# A minibinder for a bacterial DUF433 protein

The target was a bacterial protein containing DUF433, a domain of unknown function. Its binding site took in the N-terminal segment, an arginine-rich strand and loop, and a C-terminal stretch rich in proline and tryptophan.

Target sequence: MRKQETELFTPAEAAVLSRLSLKAVNNAIDKKTVTARRTRAGRLLDEPALVYLSLERQLAGDTTPEFRRRLFAEIAAEPRRRVVSVGALKVDIGESRREVMERLKQLRRAERLVTVNPEIMGGNPVFRGTRVPVHQVAELLAKGETVERLCEDYPRVSEEMIRLAPIYAAAHPLRGRPRKQPWHGWKPVATWSIPIRDLK

The starting minibinder, 88 residues long: MVSLLVKLYEPGSDEPANLLAVVKEPIDRAIIVDDIIISLYKGYYDTILVELPEKYEDYSNEELRELAKKAIEKVFPGYKIAKIDYFR

Backbone model:
Amino acid sequence: MRKQETELFTPAEAAVLSRLSLKAVNNAIDKKTVTARRTRAGRLLDEPALVYLSLERQLAGDTTPEFRRRLFAEIAAEPRRRVVSVGALKVDIGESRREVMERLKQLRRAERLVTVNPEIMGGNPVFRGTRVPVHQVAELLAKGETVERLCEDYPRVSEEMIRLAPIYAAAHPLRGRPRKQPWHGWKPVATWSIPIRDLK
Amino acid sequence: MVSLLVKLYEPGSDEPANLLAVVKEPIDRAIIVDDIIISLYKGYYDTILVELPEKYEDYSNEELRELAKKAIEKVFPGYKIAKIDYFR
Repeated sequence: MRKQETELFTPAEAAVLSRLSLKAVNNAIDKKTVTARRTRAGRLLDEPALVYLSLERQLAGDTTPEFRRRLFAEIAAEPRRRVVSVGALKVDIGESRREVMERLKQLRRAERLVTVNPEIMGGNPVFRGTRVPVHQVAELLAKGETVERLCEDYPRVSEEMIRLAPIYAAAHPLRGRPRKQPWHGWKPVATWSIPIRDLK
Repeated sequence: MVSLLVKLYEPGSDEPANLLAVVKEPIDRAIIVDDIIISLYKGYYDTILVELPEKYEDYSNEELRELAKKAIEKVFPGYKIAKIDYFR
């Protein structure tokens, strides 16, 4: 029986964890080969969706969308199985689950090394204990800079921080127009507050 | 979709919550409890966003508060709701 508490992931996080492009993840949601929950803040995916998406990298082009929808449904029905069946075909999902979980460990490690503070760099993520922007380091790596060179250029940023910058930056892309919080500009229709006499 | 912006007090206190001590990681996080989504956002450690699916759109604000209270107790045991802004 599935636990009542389940973590949900953004499409950018799902893309990183499943090794797909963000476009491919959004396309899978739009074509309903994977189910996402819609919220005011965006679309969110659960762990079975991530496992399926990891397999889509291998299956796209060789399977029909209907086969892939059935595969996702089977993964979601019993997420802890190593092998799921779609008709007569058996699909081993154990390696894909292991890869997703390993990537999640790397992402969570990267997140612990980053600070977001509105008073630092306008809220842009920086490496903990520094004012060095994480996305800037990730961009330099993507352009071919070496980890060794960046360690020399940024002596207060550890090698571990530099190596983890790409996974962080991909999971948490900078938006073109920064927002302070997702509810910015929302207008409530009502407000409730705990009565003062019930304090203490 | 109905959204509740919820501010919390620490257990047994009228001081604002510090949910960072509970989640142990300064990250954005979304958790589903039954069919209710609870989201935390980095930098807002006394505040959560509680989102209820459309089947609850016709519920009264008191009924919505009770649903949120139950979901919050499962994720953050002992925390008291101080304030709710309702978005319909």

All structures here were computed rather than measured, so every effect on binding should be read as a prediction.

At the outset, the binder's second strand paired through its backbone with target Thr6 and Leu8, and its fifth strand with the target segment from Val189 to Ile194. Each variant was built on the running best and compared with it.

## The central strands and the paired edges

The first variant, S39Y+K83E+D85N, came out behind the starting design in the prediction. Binder Ser39, on the third strand, had lacked a steady partner. On the fifth strand, Lys83 had rested against target Thr191, while Asp85 had hydrogen-bonded to that threonine and touched target Pro188. The variant could not be placed reliably, so the fate of these contacts was unknown.

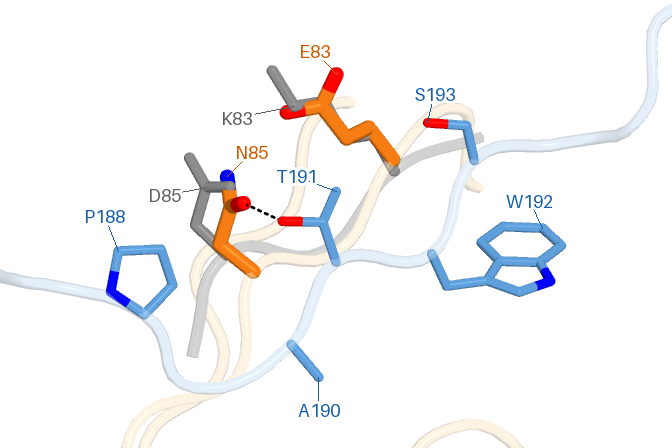
D85N and K83E near target Pro188, Thr191 and Trp192, with old side chains in gray, new ones in orange and target residues in blue. In every panel, a dashed line is a polar contact in that particular model; some don't hold up in repeat predictions, and the text doesn't count them.

S39Y alone was predicted to destabilize the complex. Again no trustworthy binding arrangement emerged. Exchanging the binder's small serine for a bulky aromatic ring was thus enough to cause a setback in this background, which left the two fifth-strand mutations unjudged.

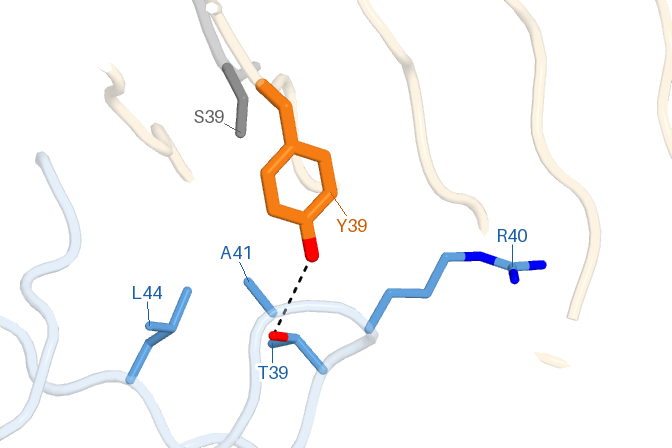
S39Y beside target Thr39, Arg40, Ala41 and Leu44.

E51K, on the fourth strand, was expected to reduce affinity. Binder Glu51 had touched target Thr39 and hydrogen-bonded to the backbone of target Arg40. Lysine cannot accept such a bond and would bring positive charge toward an arginine-rich segment, a plausible explanation, although the variant's placement was too uncertain to check it.

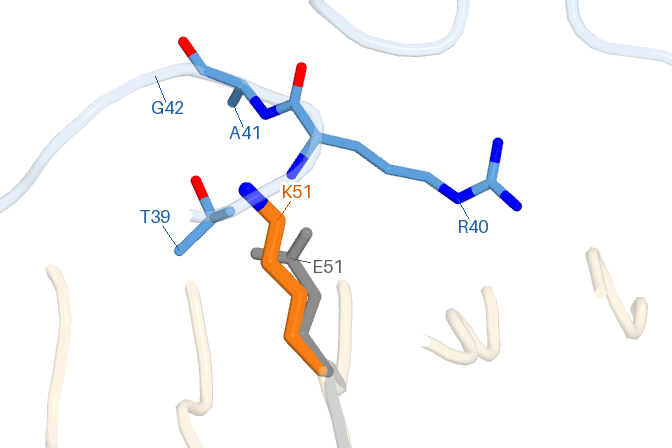
E51K, overlaid on the earlier design's pose, with target Thr39, Arg40 and Ala41.

With I32E+K83E+D85N, predicted binding was much stronger. On the second strand, binder Ile32 had lain against target Thr6, Leu8 and Arg37. Glu32 kept the backbone hydrogen bond to Thr6 and the packing against Leu8, and added a salt bridge to Arg37. Binder Glu83 and Asn85 preserved their predecessors' contacts, while Lys74 lost a hydrogen bond to target Gln4. The new charge pair was an attractive explanation, but no variant isolated it. All three mutations were carried forward in the new running best.

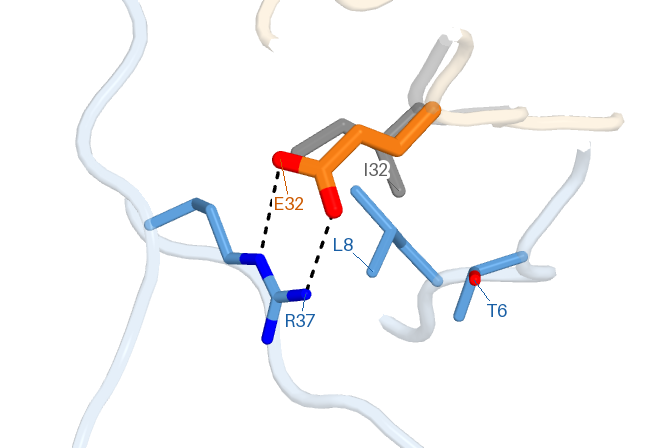
I32E with target Thr6, Leu8 and Arg37.

I37M+E51W+K74H was computed to be unfavorable. The binder adopted a different orientation: its residue 37 left target Leu8, Arg37 and Leu44, its residue 51 traded hydrogen bonds with target Thr39 and Arg40 for packing against Trp183, and its residue 74 moved from the target's N-terminal segment to Ile194. So broad a rearrangement could not be assigned to one mutation.

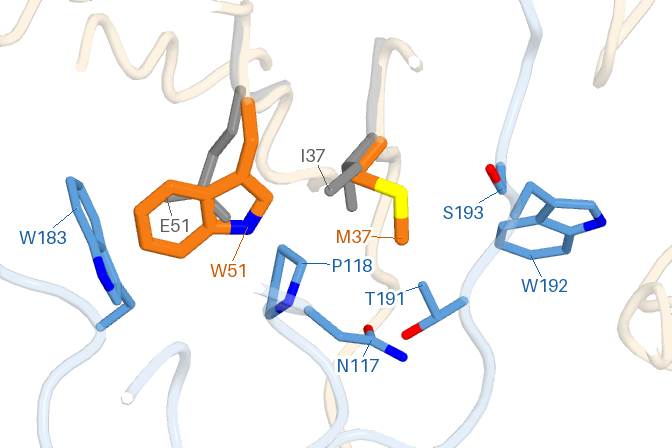
I37M and E51W, with the old binder overlaid on the new pose, near target Trp183, Thr191, Trp192 and Ser193.

## Around the target's tryptophans

S3H, on the first strand, came out far behind in the prediction. Binder Ser3 had sat against target Arg40, whereas histidine lay against target Trp186. Binder Phe87 also lost touch with Arg40, and Glu51 lost its hydrogen bond to target Thr39, suggesting that the larger ring disturbed a closely fitted cluster.

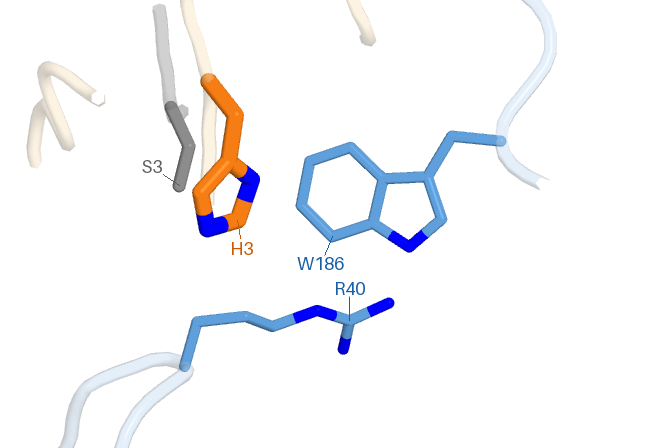
S3H with target Arg40 and Trp186.

I81K was predicted to destabilize the complex markedly. On the fifth strand, binder Ile81 had packed against target Trp192, but lysine only grazed target Ile194 and Ile196. Binder Tyr9 and Asp14 also parted from target Leu199. A branched hydrocarbon probably covered the indole ring better than a flexible, charged chain could.

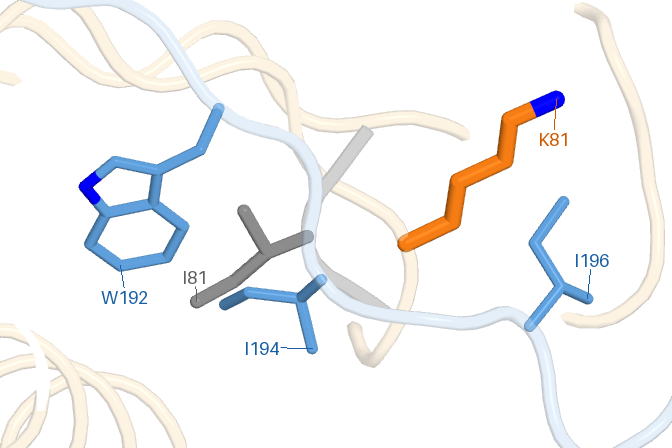
I81K near target Trp192, Ile194 and Ile196.

Y41F, in the loop after the third strand, was expected to enhance affinity. Both of the binder's rings, old and new, packed against target Pro182 and Trp183. Removing the hydroxyl may have eased burial against this nonpolar surface, although contacts also shifted around binder residues 27 to 30. Phe41 became part of the running best.

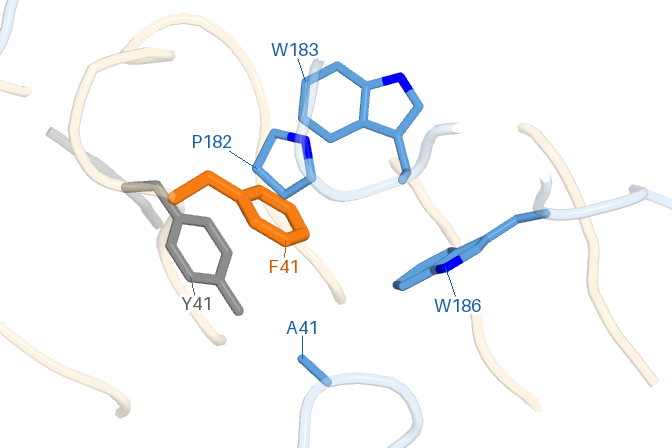
Y41F with target Ala41, Pro182, Trp183 and Trp186.

## The third strand and the binder's loops

S39Y, now made on the Phe41 design, gave much weaker predicted binding. Binder Ser39 had only brushed target Leu44, and tyrosine reached target Ala41. Elsewhere, binder Asp14 gained contact with target Lys200, while Asp28 and Arg29 left target Glu111 and Phe9, respectively. This mixed exchange did not clearly explain the size of the loss.

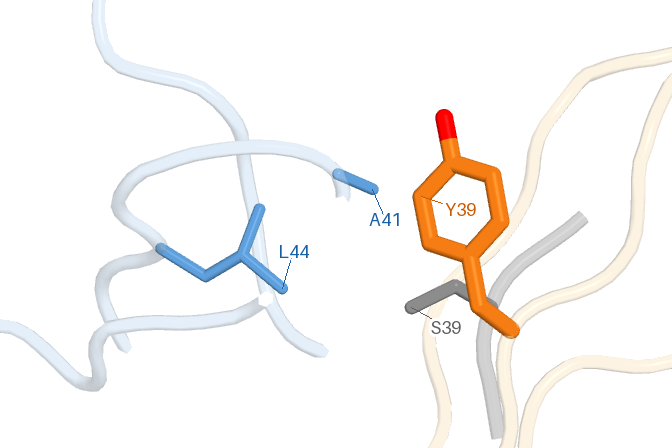
S39Y beside target Ala41 and Leu44.

The loop mutation K42N was computed to be unfavorable. Binder Lys42 had made glancing contact with target Val116 and His172, and asparagine found no steady partner. The cost may have been indirect, since binder Tyr44 and Thr47 both came away from target Trp183 in this variant.

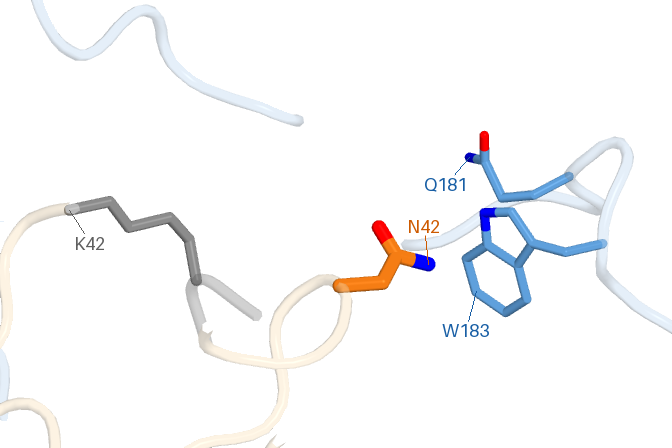
K42N, with the old binder overlaid on the new pose, near target Gln181 and Trp183.

A21D was expected to reduce affinity sharply. Neither alanine nor aspartate at this binder loop position touched the target consistently, so direct contacts offered no explanation. Binder Arg29, however, lost its packing against target Glu7 and Phe9 and its salt bridge to Glu13. The added charge may have altered the loop leading into the second strand.

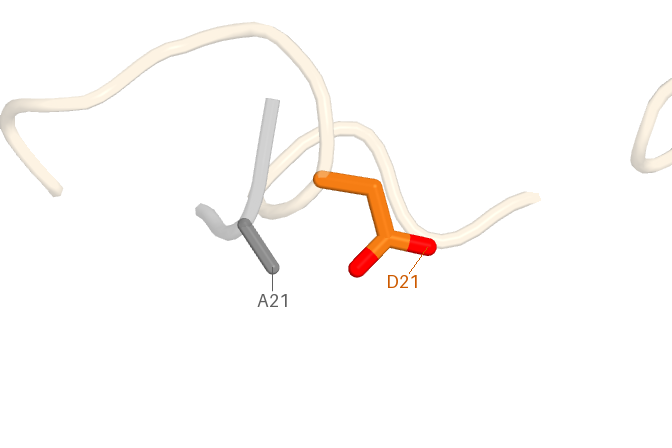
A21D, with no target residue near enough to be drawn.

Y44A+K80Y+A82F fell far behind the running best in the prediction. Binder Tyr44 had spanned target Pro118, Gln181, Pro182 and Trp183, of which alanine retained only Trp183. On the binder's fifth strand, residue 80 moved from target Ile194 to Leu199, and Phe82 kept the backbone bond to Ile194 while adding contact with target Ile196. Losing the broad ring at position 44 could have been costly, but its share was not separated from the others.

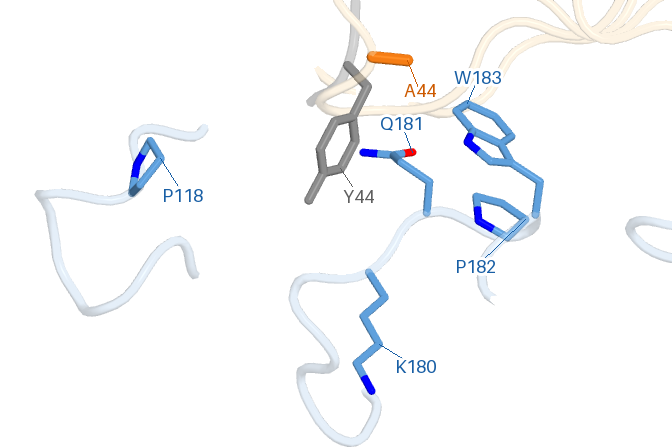
Y44A with target Pro118, Gln181, Pro182 and Trp183.

## Charged and nonpolar patches across the sheet

E51R+K74E+F87V was predicted to destabilize the complex severely. No dependable model of the bound variant was obtained. Previously, binder Glu51 had bonded to the backbone of target Arg40, Lys74 had skimmed target Gln4 and Glu5, and Phe87 had nestled among target Arg40, Trp186, Lys187 and Pro188. A positive residue at position 51 echoed E51K, though the other charge reversal or the missing ring could also have contributed.

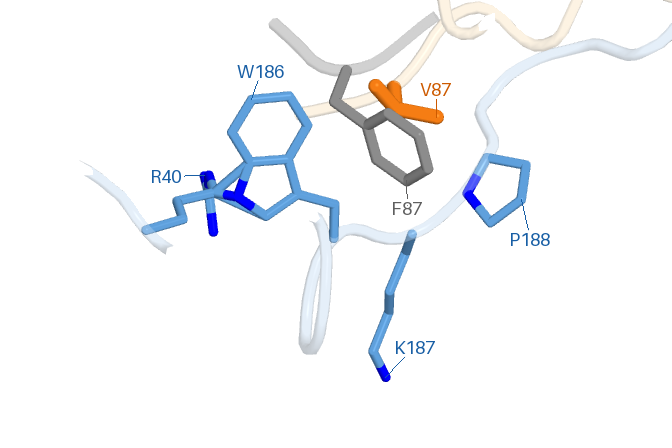
F87V near target Arg40, Trp186, Lys187 and Pro188.

Predicted binding was far weaker with R29M, on the second strand. Although close to the like-charged target Arg108, binder Arg29 had formed salt bridges with target Glu7, Glu13 and Glu111 and leaned on Phe9. Methionine made no lasting contact. This acidic patch apparently called for a positive charge, which a long neutral chain could not supply.

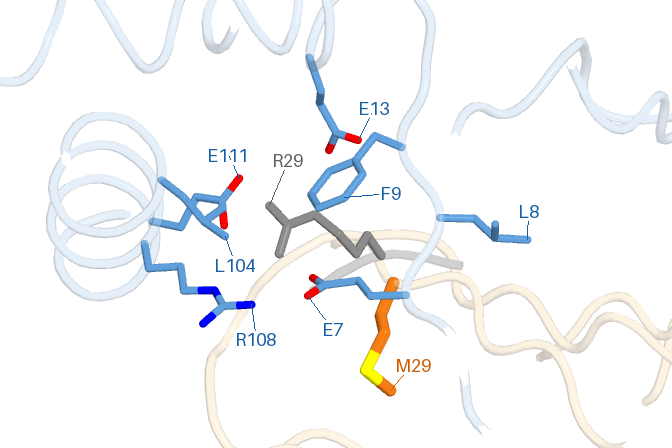
R29M among target Glu7, Phe9, Glu13, Arg108 and Glu111.

I37L, on the third strand, was computed to be strongly unfavorable. Binder Ile37 had touched target Leu8, Arg37 and Thr39, and leucine kept the latter pair but lost Leu8. Because these side chains are isomers, the result suggested that the position of the branch mattered, beyond size or hydrophobicity.

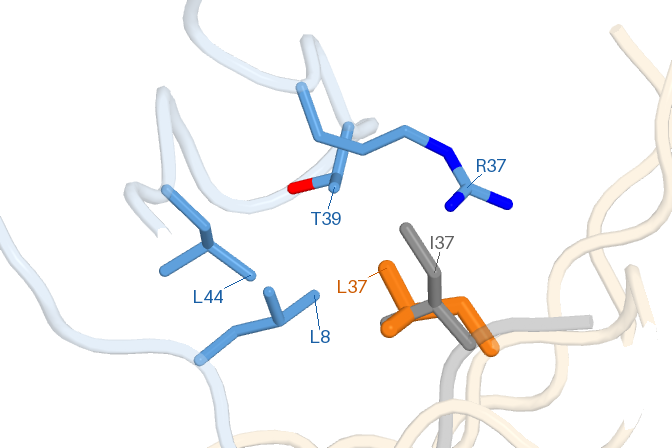
I37L with target Leu8, Arg37, Thr39 and Leu44.

## The target's Arg40 loop and C-terminal stretch

S39Y+K42N+Y86F came out ahead in the prediction and became the running best. Binder Tyr39 packed against target Ala41 and Leu44, and Asn42 against target Val116, where their predecessors had made only marginal contact. On the fifth strand, Phe86 preserved the tyrosine's backbone bonds to target Val189 and Ala190 and its packing from Ala190 to Trp192.

S39Y and K42N had each fared poorly alone on this same background. Shedding the hydroxyl at binder position 86 may have suited a largely nonpolar surface, or the mutations may have fitted only in combination. Y86F was never tested alone, so the question stayed open.

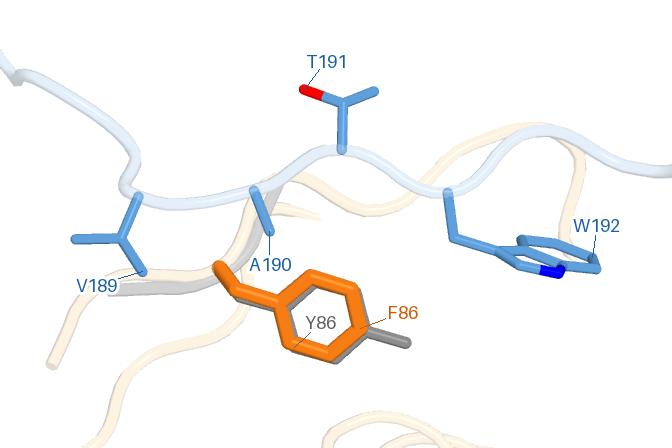
Y86F along target Val189, Ala190, Thr191 and Trp192.

D14G+L49E+F87A was expected to reduce affinity greatly. In a binder loop, Gly14 gave up the aspartate's contacts with target Leu199 and Lys200. On the fourth strand, Glu49 gained a salt bridge to target Arg40 but lost the leucine's packing against target Ala41 and Trp186. Binder Ala87 kept only Trp186 among the phenylalanine's partners. The new charge pair apparently could not offset the combined loss of packing.

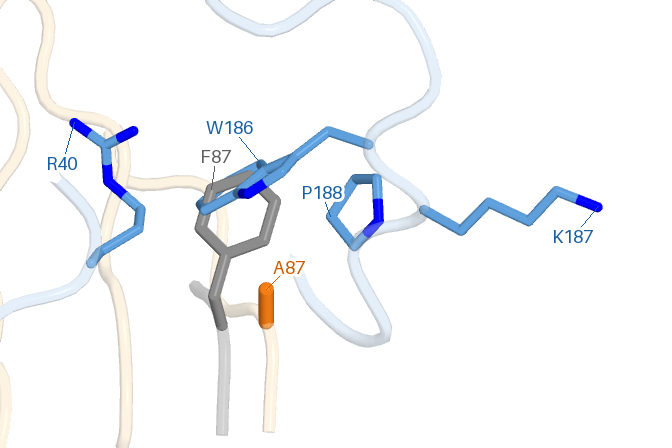
F87A with target Arg40, Trp186, Lys187 and Pro188.

L5F, on the first strand, weakened predicted binding. Binder Leu5 had touched target Trp183, and phenylalanine extended to target Arg40, Pro182 and Trp186 as well. Binder Asp28 also gained a salt bridge to target Arg175. These added contacts did not account for the outcome, though crowding by the larger ring was one possibility.

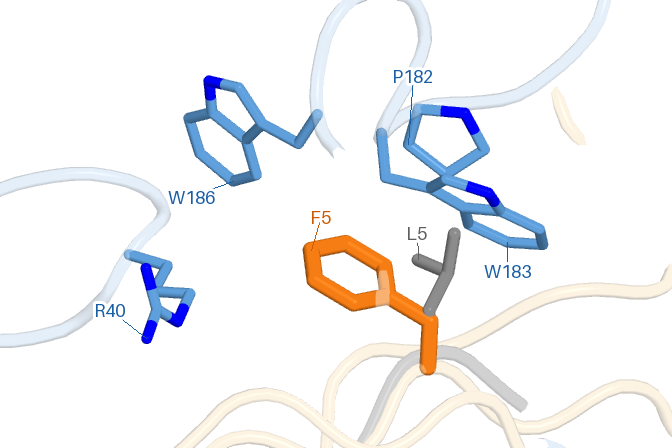
L5F among target Arg40, Pro182, Trp183 and Trp186.

## The interface as a whole

The best design overall carried I32E+S39Y+Y41F+K42N+K83E+D85N+Y86F. It came out far ahead of the starting design in the prediction, and its interface was modelled with confidence.

Final sequence: MVSLLVKLYEPGSDEPANLLAVVKEPIDRAIEVDDIIIYLFNGYYDTILVELPEKYEDYSNEELRELAKKAIEKVFPGYKIAEINFFR

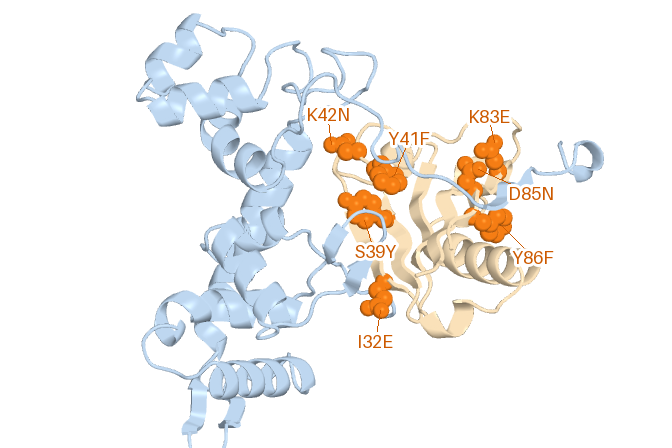
The whole final complex, with the target in pale blue, the binder in pale orange and side chains that differ from the start as orange spheres.

The predictions favored a binder that paired its backbone with both the N-terminal segment and the C-terminal strand of the target. Around the first pairing and the Arg40 loop, they favored complementary polar groups: binder Arg29 toward the acidic patch at target Glu7, Glu51 toward the backbone of target Arg40 and, as part of a combined change, Glu32 opposite target Arg37.

Nonpolar surfaces were best served by closely fitting shapes, with binder Ile37 against target Leu8, Ile81 against target Trp192, and Phe41 against target Pro182 and Trp183. Aromatic rings at binder positions 44, 86 and 87 also belonged to the favored interface, though the evidence came from combined mutations. Binder Tyr39 and Asn42 were favored only together with Phe86.

The predictions argued against enlarging binder Ser3 or Leu5 to a ring, placing positive charge at binder positions 51 or 81, introducing aspartate at 21, or neutralizing 29. Extra contacts alone did not ensure stronger predicted binding, and even a swap between isomers could weaken it greatly.